The starting design is a helical minibinder of 81 residues, modelled with its first and third helices against the KH domain of the Drosophila melanogaster protein Mask (ankyrin repeat and KH domain-containing protein).

Target sequence: MTCKKVQVPVNAISRVIGRGGSNINAIRATTGAHIEVEKQGKNQSERCITIKGLTDATKQAHMLI

Starting design: MSLAELARETAHWFEILQDEAEAILDDPNISPRVRRLATGKLATVRAGRRILKTDVRLGERYNNTAFDMADAVLNQIDAEQ

Computed backbone of the complex, before any changes:
Amino acid sequence: MTCKKVQVPVNAISRVIGRGGSNINAIRATTGAHIEVEKQGKNQSERCITIKGLTDATKQAHMLI
Amino acid sequence: MSLAELARETAHWFEILQDEAEAILDDPNISPRVRRLATGKLATVRAGRRILKTDVRLGERYNNTAFDMADAVLNQIDAEQ
């Protein structure tokens, strides 16, 4: 079980999520990874996405994001 | 998904869409066209957040529109590079 934190430019987050969560849900389904988009932090130019799961699942989810 | 779960998820997506639009609008170097599109997106997000408090299904429709507008903003930025 691993945990990866990924910083994504704030102006790209909507594409990671997709309409109605379609893209983020597809990534969850394909990889089995748990994916959360974190609250806005101090760095307002980037947003943190937390990925948890088996090593292969987290690696694949990171590549798809 | 229950109606309550849908409302919470939709509110979370609106927060993210609003943060994205505001970050774009904070950049003084964006073109007038990008500024116009992002301003429209922000207006839709704000209206959707108000509507979501009393009508979850209509709030969700606003959310879908806001995602479409977000894509249009990003496509315009990409086209200008």
């Amino acid at each position: 079980m691993t945990c990866k934190k990924v910083q994504v430019p704030v102006n790209a987050i909507s594409r990671v999520i997709g309409r109605g969560g379609s893209n983020i849900n597809a990534i969850r389904a394909t990889t089995g990874a748990h994916i959360e988009v974190e609250k806005q932090g101090k760095n307002q130019s980037e947003r943190c996405i937390t990925i948890k799961g088996l090593t292969d699942a987290t690696k694949q989810a990171h590549m798809l994001i | 998904m229950s109606l309550a779960e849908l409302a919470r998820e939709t509110a979370h997506w609106f927060e993210i869409l609003q943060d994205e639009a505001e970050a774009i609008l904070d950049d003084p170097n964006i073109s007038p066209r990008v500024r116009r599109l992002a301003t429209g997106k922000l207006a839709t997000v704000r209206a959707g957040r108000r509507i979501l408090k009393t009508d979850v299904r209509l709030g969700e429709r606003y959310n879908n529109t806001a995602f479409d507008m977000a894509d249009a903003v990003l496509n315009q930025i990409d086209a200008e590079q």

All structures here are computational predictions, and each mutation's effect is calculated from the modelled interface rather than measured.

On helix 1 of the binder, Trp13 and Ile16 cover a hydrophobic patch around target Ile17, Asp19 forms a salt bridge with target Arg47, and Glu20 hydrogen bonds to target Ser14. On helix 3, Phe67 lies across target Ser14, Ile17, Gly18 and Arg19. Nearby, binder Asp68 pairs with target Arg19, and binder Asp71 and Asp78 with target Arg15. Each candidate is made from, and compared with, the best design so far, called the parent sequence.

The first candidate combines D19N and D71P and is predicted to weaken binding greatly. The aspartates that paired with target Arg47 and Arg15 are gone, and the binder can no longer be placed reliably. Proline may also disrupt helix 3, but the effects of the two mutations cannot be separated.

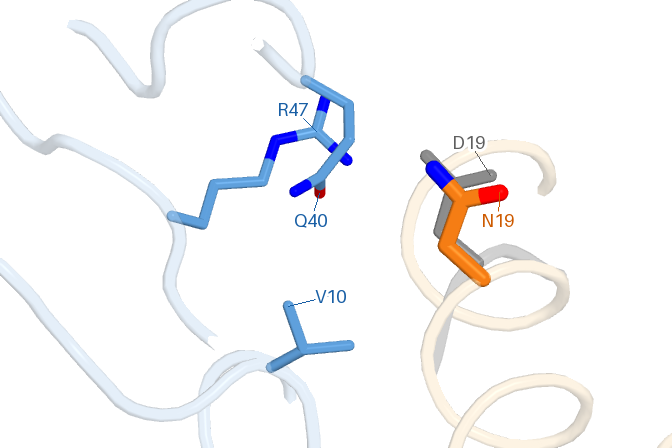
D19N near target Val10, Gln40 and Arg47, with the old side chain in gray, the new one in orange and target residues in blue. Only one of the repeated predictions is pictured each time, with dashes for its possible hydrogen bonds; some don't hold up in repeat predictions, and the text doesn't count them.

D19Y is predicted to strengthen binding. In place of the salt bridge to target Arg47, the tyrosine rests against target Val10, Gln40 and Gln44 and hydrogen bonds to the Gln44 backbone, while binder His12 gains contact with target Val37. The ring's broader reach probably outweighs the lost charge. This candidate becomes the parent sequence.

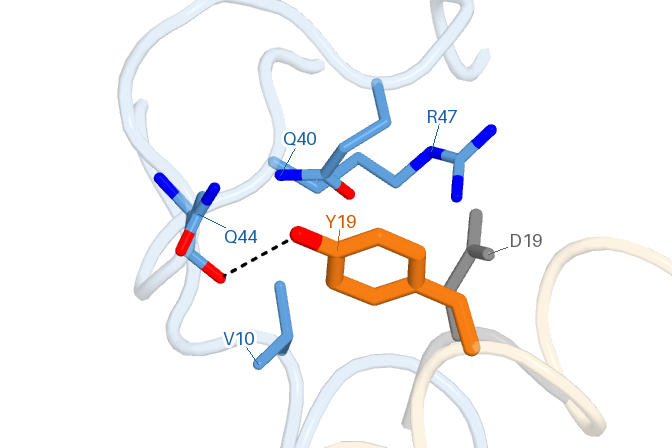
D19Y with target Val10, Gln40, Gln44 and Arg47.

With F67Q, predicted binding weakens sharply. The phenylalanine covered target Ser14, Ile17, Gly18 and Arg19, and without it no dependable binding arrangement emerges. A flat ring can lie close to the backbone at a glycine, which a flexible, polar glutamine probably does poorly.

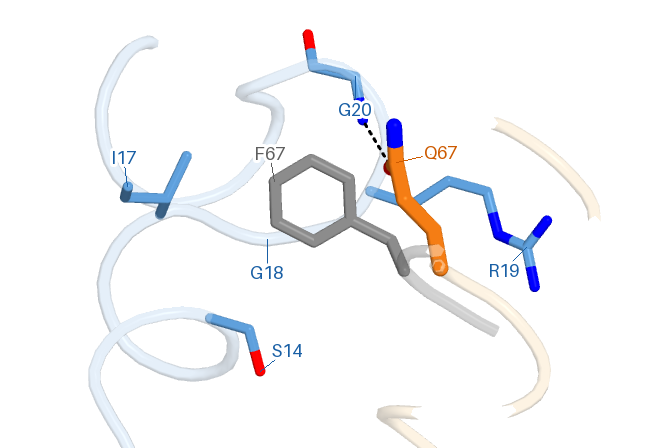
F67Q with target Ser14, Ile17, Gly18, Arg19 and Gly20.

Together, E15R and Y19R are predicted to weaken binding severely. In the parent sequence, binder Glu15 pairs with target Arg47 and binder Tyr19 lies against target Val10, Gln40 and Gln44; with the arginines, the binder's placement becomes uncertain. Repulsion from target Arg47 and loss of the ring are both plausible causes.

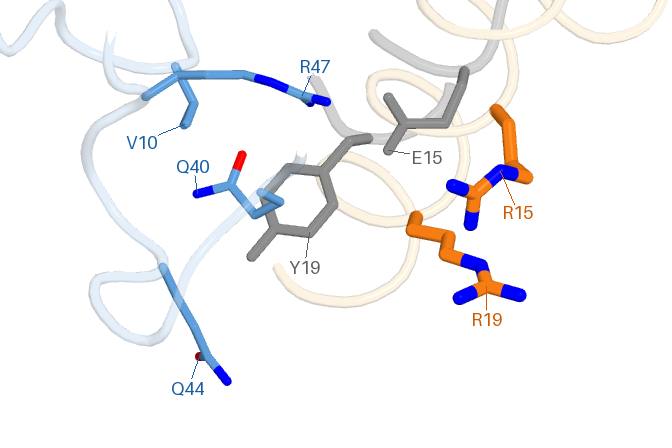
E15R and Y19R, overlaid on the parent's pose, with target Val10, Gln40, Gln44 and Arg47.

E15D leaves predicted binding about the same. The shorter acid loses the salt bridge to target Arg47, and the binder also gives up His12's contact with target Val37 and Tyr19's hydrogen bond to target Gln44. The contacts do not explain why this costs so little. The parent sequence keeps Glu15.

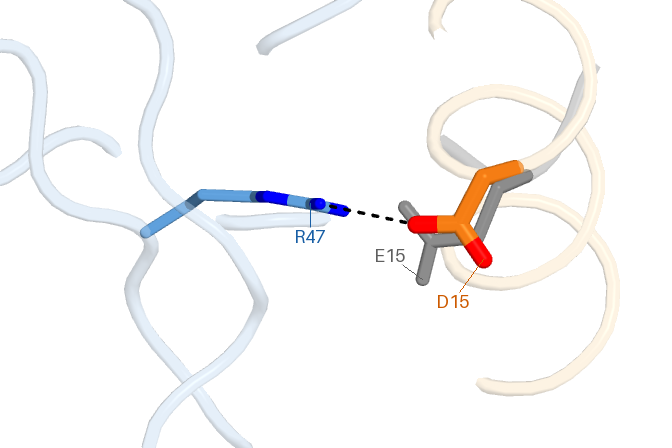
E15D beside target Arg47.

The next candidate, carrying R36S and K41Y on helix 2, is predicted to strengthen binding. Neither original residue has a lasting contact with the target, nor does Ser36, and Tyr41 only grazes target Ser14. Binder Leu17 now meets that serine, while binder His12 leaves target Val37. Removing positive charge may help against an arginine-rich surface, though neither mutation can be credited alone. Both are carried forward.

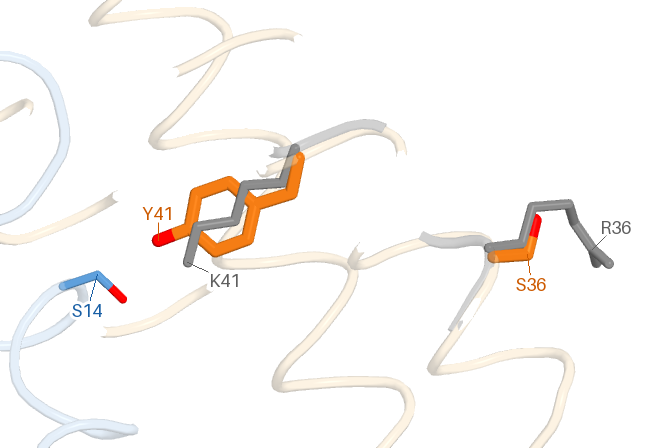
R36S and K41Y, shown with target Ser14.

Pairing D68Q with A70T is predicted to weaken binding greatly. Binder Gln68 still touches target Arg19 but cannot form the salt bridge, and binder Thr70 sits against target Ser14, which alanine only brushed. The lost charge, the added bulk or both could be responsible.

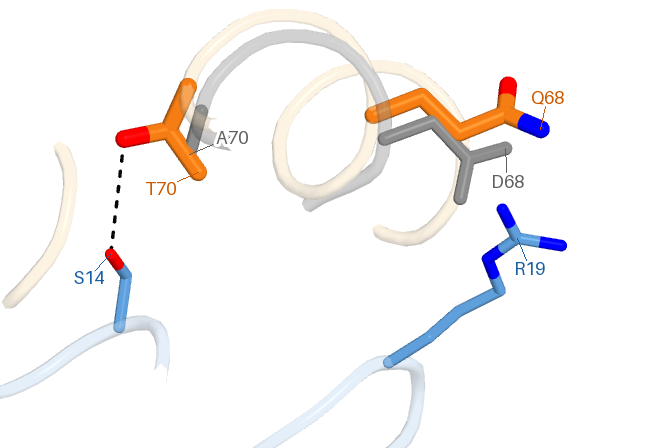
D68Q and A70T with target Ser14 and Arg19.

E15M brings a large drop in predicted binding. The methionine leans on target Lys39, and the salt bridge to target Arg47 disappears. Binder Tyr19 also shifts from target Gln40 and Gln44 onto Arg47. Since aspartate was tolerated here without a salt bridge, the negative charge itself may matter.

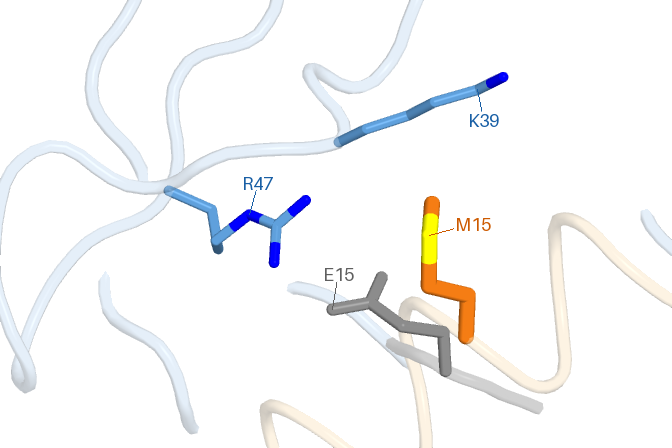
E15M with target Lys39 and Arg47.

D68Y is predicted to weaken binding. The tyrosine merely skims target Arg19, where aspartate formed a salt bridge, and a regained pairing of binder Asp71 with target Arg15 does not make up the difference. Like the candidate containing D68Q, this suggests that position 68 prefers an acid.

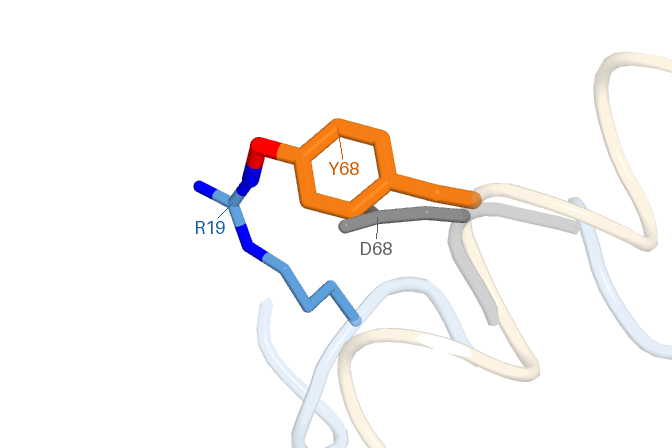
D68Y beside target Arg19.

Near the end of helix 3, I77R is predicted to strengthen binding. Isoleucine made no persistent contact, whereas the longer arginine lies against target Asn11 and hydrogen bonds to its backbone. Binder Glu20 adds a hydrogen bond to the backbone of target Ala12, and binder Trp13 reaches target Gly20, although binder Tyr19 and Leu74 lose some packing. A better hold on the target's Asn11 loop is the likely benefit, and Arg77 joins the parent sequence.

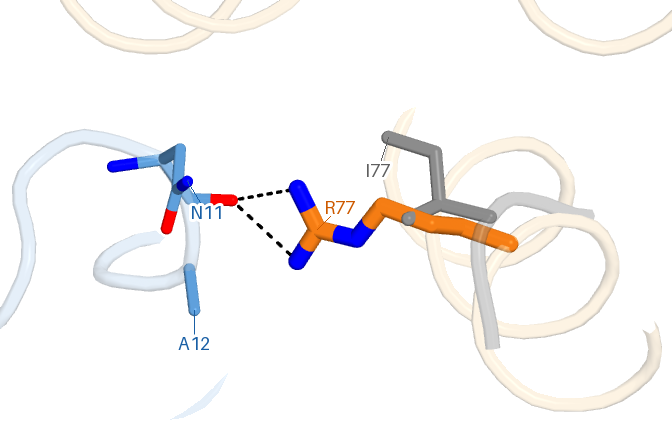
I77R with target Asn11 and Ala12.

At the same position, R77T weakens predicted binding. Threonine loses the hold on target Asn11, and some packing by binder Trp13 and Glu20 goes too. Both threonine and isoleucine are short and branched, so arginine's reach appears to be important.

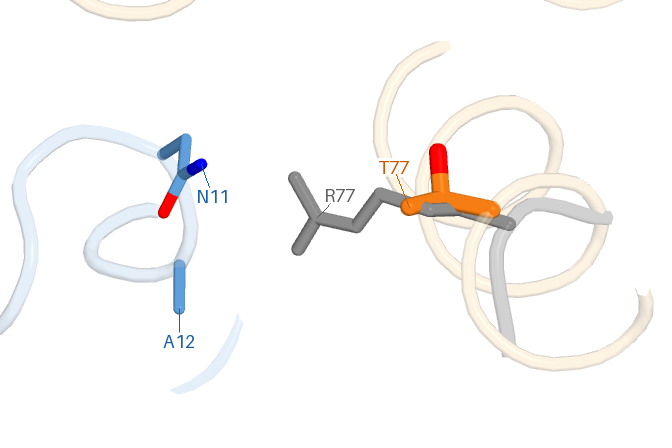
R77T with target Asn11 and Ala12.

E15D, tried again in the current parent sequence, is predicted to weaken binding. The salt bridge to target Arg47 is lost as before; this time binder Ala23 also leaves target Asn11, while binder Tyr19 regains target Val10. A mutation that is neutral in one sequence can carry a cost in a close relative.

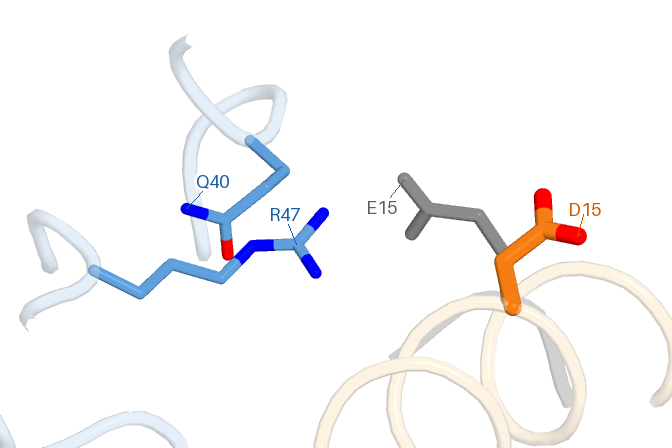
E15D with target Gln40 and Arg47.

For L74Y, the prediction is much weaker binding. Leucine sat against target Ala12 and Arg15; tyrosine keeps those neighbors and hydrogen bonds to the backbone of target Asn11 and Ala12. Across the interface, however, binder Trp13, Glu20 and Ala23 lose contacts as Ile16 and Tyr19 gain others. The larger ring may shift the way helix 1 sits, so new hydrogen bonds alone are a poor guide.

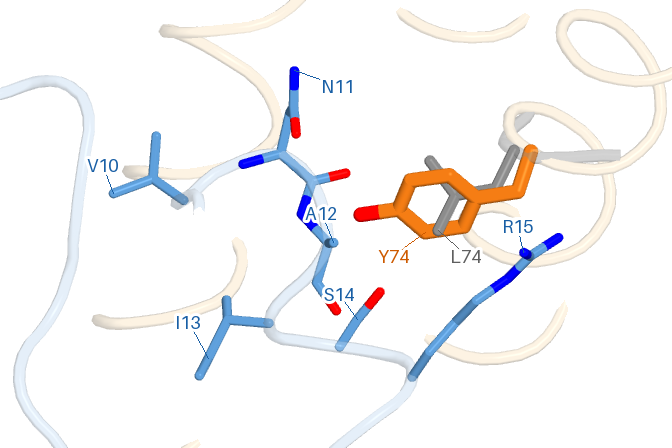
L74Y with the target stretch from Val10 to Arg15.

A23L makes no appreciable difference to predicted binding. Leucine keeps alanine's contacts with target Val10 and Asn11 and adds target Ser45. There seems to be room here but little reward for filling it, and the parent sequence retains alanine.

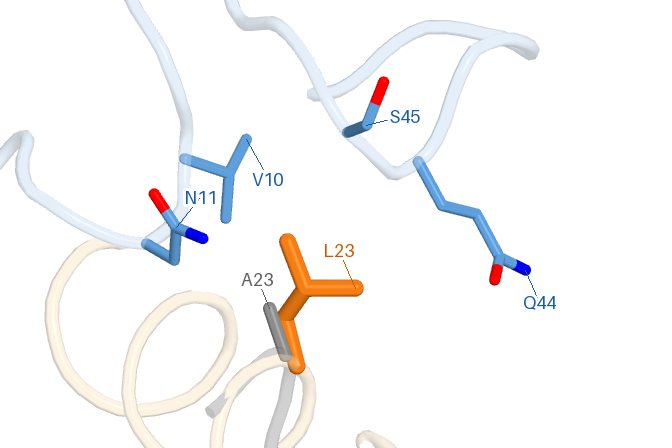
A23L with target Val10, Asn11, Gln44 and Ser45.

With W13L, predicted binding is essentially unchanged. Tryptophan spanned target Ile17, Gly20, Gly21 and Ile24, while leucine touches only Gly20. The contacts do not account for this tolerance, which cautions against judging a residue by the surface it covers. Binder Trp13 stays.

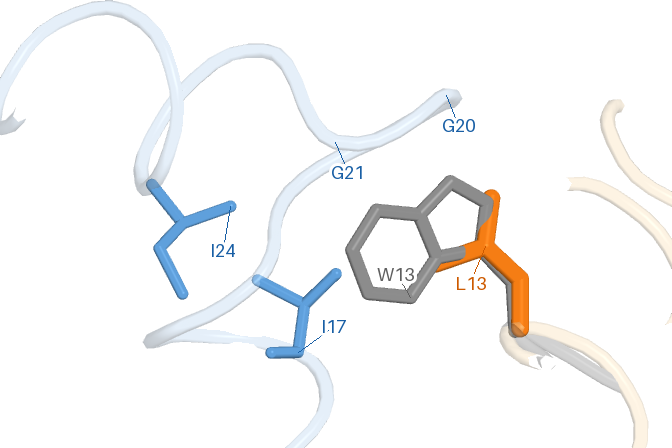
W13L with target Ile17, Gly20, Gly21 and Ile24.

The combination of H12S and I16F is predicted to weaken binding. Binder position 12 hardly meets the target with either residue. Phenylalanine keeps isoleucine's contacts with target Ile13 and Val37 and spreads onto Ile17, Glu38, Lys39 and Arg47. Meanwhile, binder Glu15 switches from target Arg47 to Lys39, and binder Tyr19 leaves target Gln40. The ring may displace its neighbors, though H12S could also contribute.

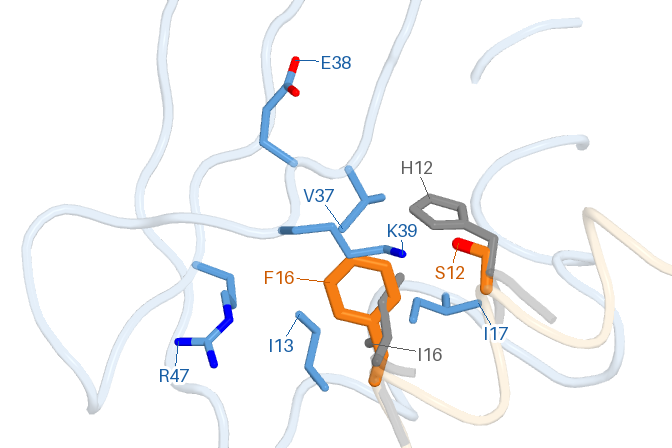
H12S and I16F with target Ile13, Ile17, Val37, Glu38, Lys39 and Arg47.

E20R is predicted to weaken binding drastically. The glutamate hydrogen bonds to the backbone of target Ala12, Ile13 and Ser14 and to the Ser14 side chain; with arginine, no trustworthy complex is found. Backbone NH groups exposed at the start of a helix suit a carboxylate, and a positively charged hydrogen bond donor probably cannot take its place.

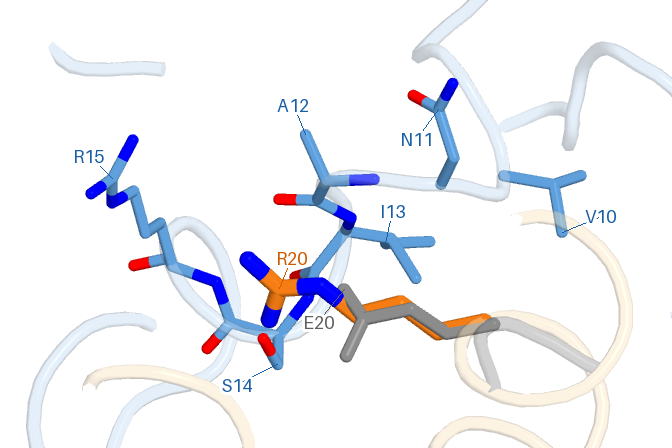
E20R, overlaid on the parent's pose, with the target stretch from Val10 to Arg15.

The best design overall carries D19Y, R36S, K41Y and I77R, and is predicted to bind much more strongly than the starting design.

Final design: MSLAELARETAHWFEILQYEAEAILDDPNISPRVRSLATGYLATVRAGRRILKTDVRLGERYNNTAFDMADAVLNQRDAEQ

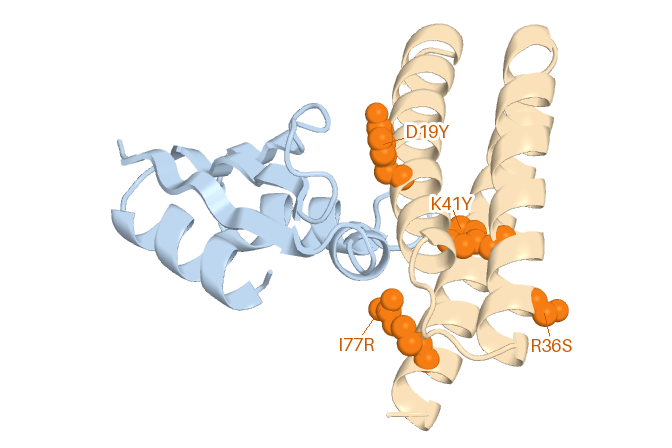
The whole final complex, with the target in pale blue, the binder in pale orange and side chains that differ from the start as orange spheres.

Against this target, the predictions favor a binder with glutamate at position 20, capping the target helix that begins at Ile13, and phenylalanine at 67, lying over target Ile17 and Gly18. They favor acids facing the target's arginines: binder Glu15 for Arg47 and binder Asp68 for Arg19. Binder Asn75 and Asp78 engage target Arg15, though neither was varied. Tyrosine at binder position 19 and arginine at 77 extend the interface onto the target's loops, and Ser36 with Tyr41 is favored as a pair despite little direct contact.

Medium-sized aliphatic side chains appear to suit binder positions 74 and, less certainly, 16, while 13 and 23 both tolerate leucine. The predictions argue against neutralizing or reversing the acids at 15, 20 and 68, making position 67 polar, shortening the side chain at 77, or adding a bulky ring simply because it touches more of the target.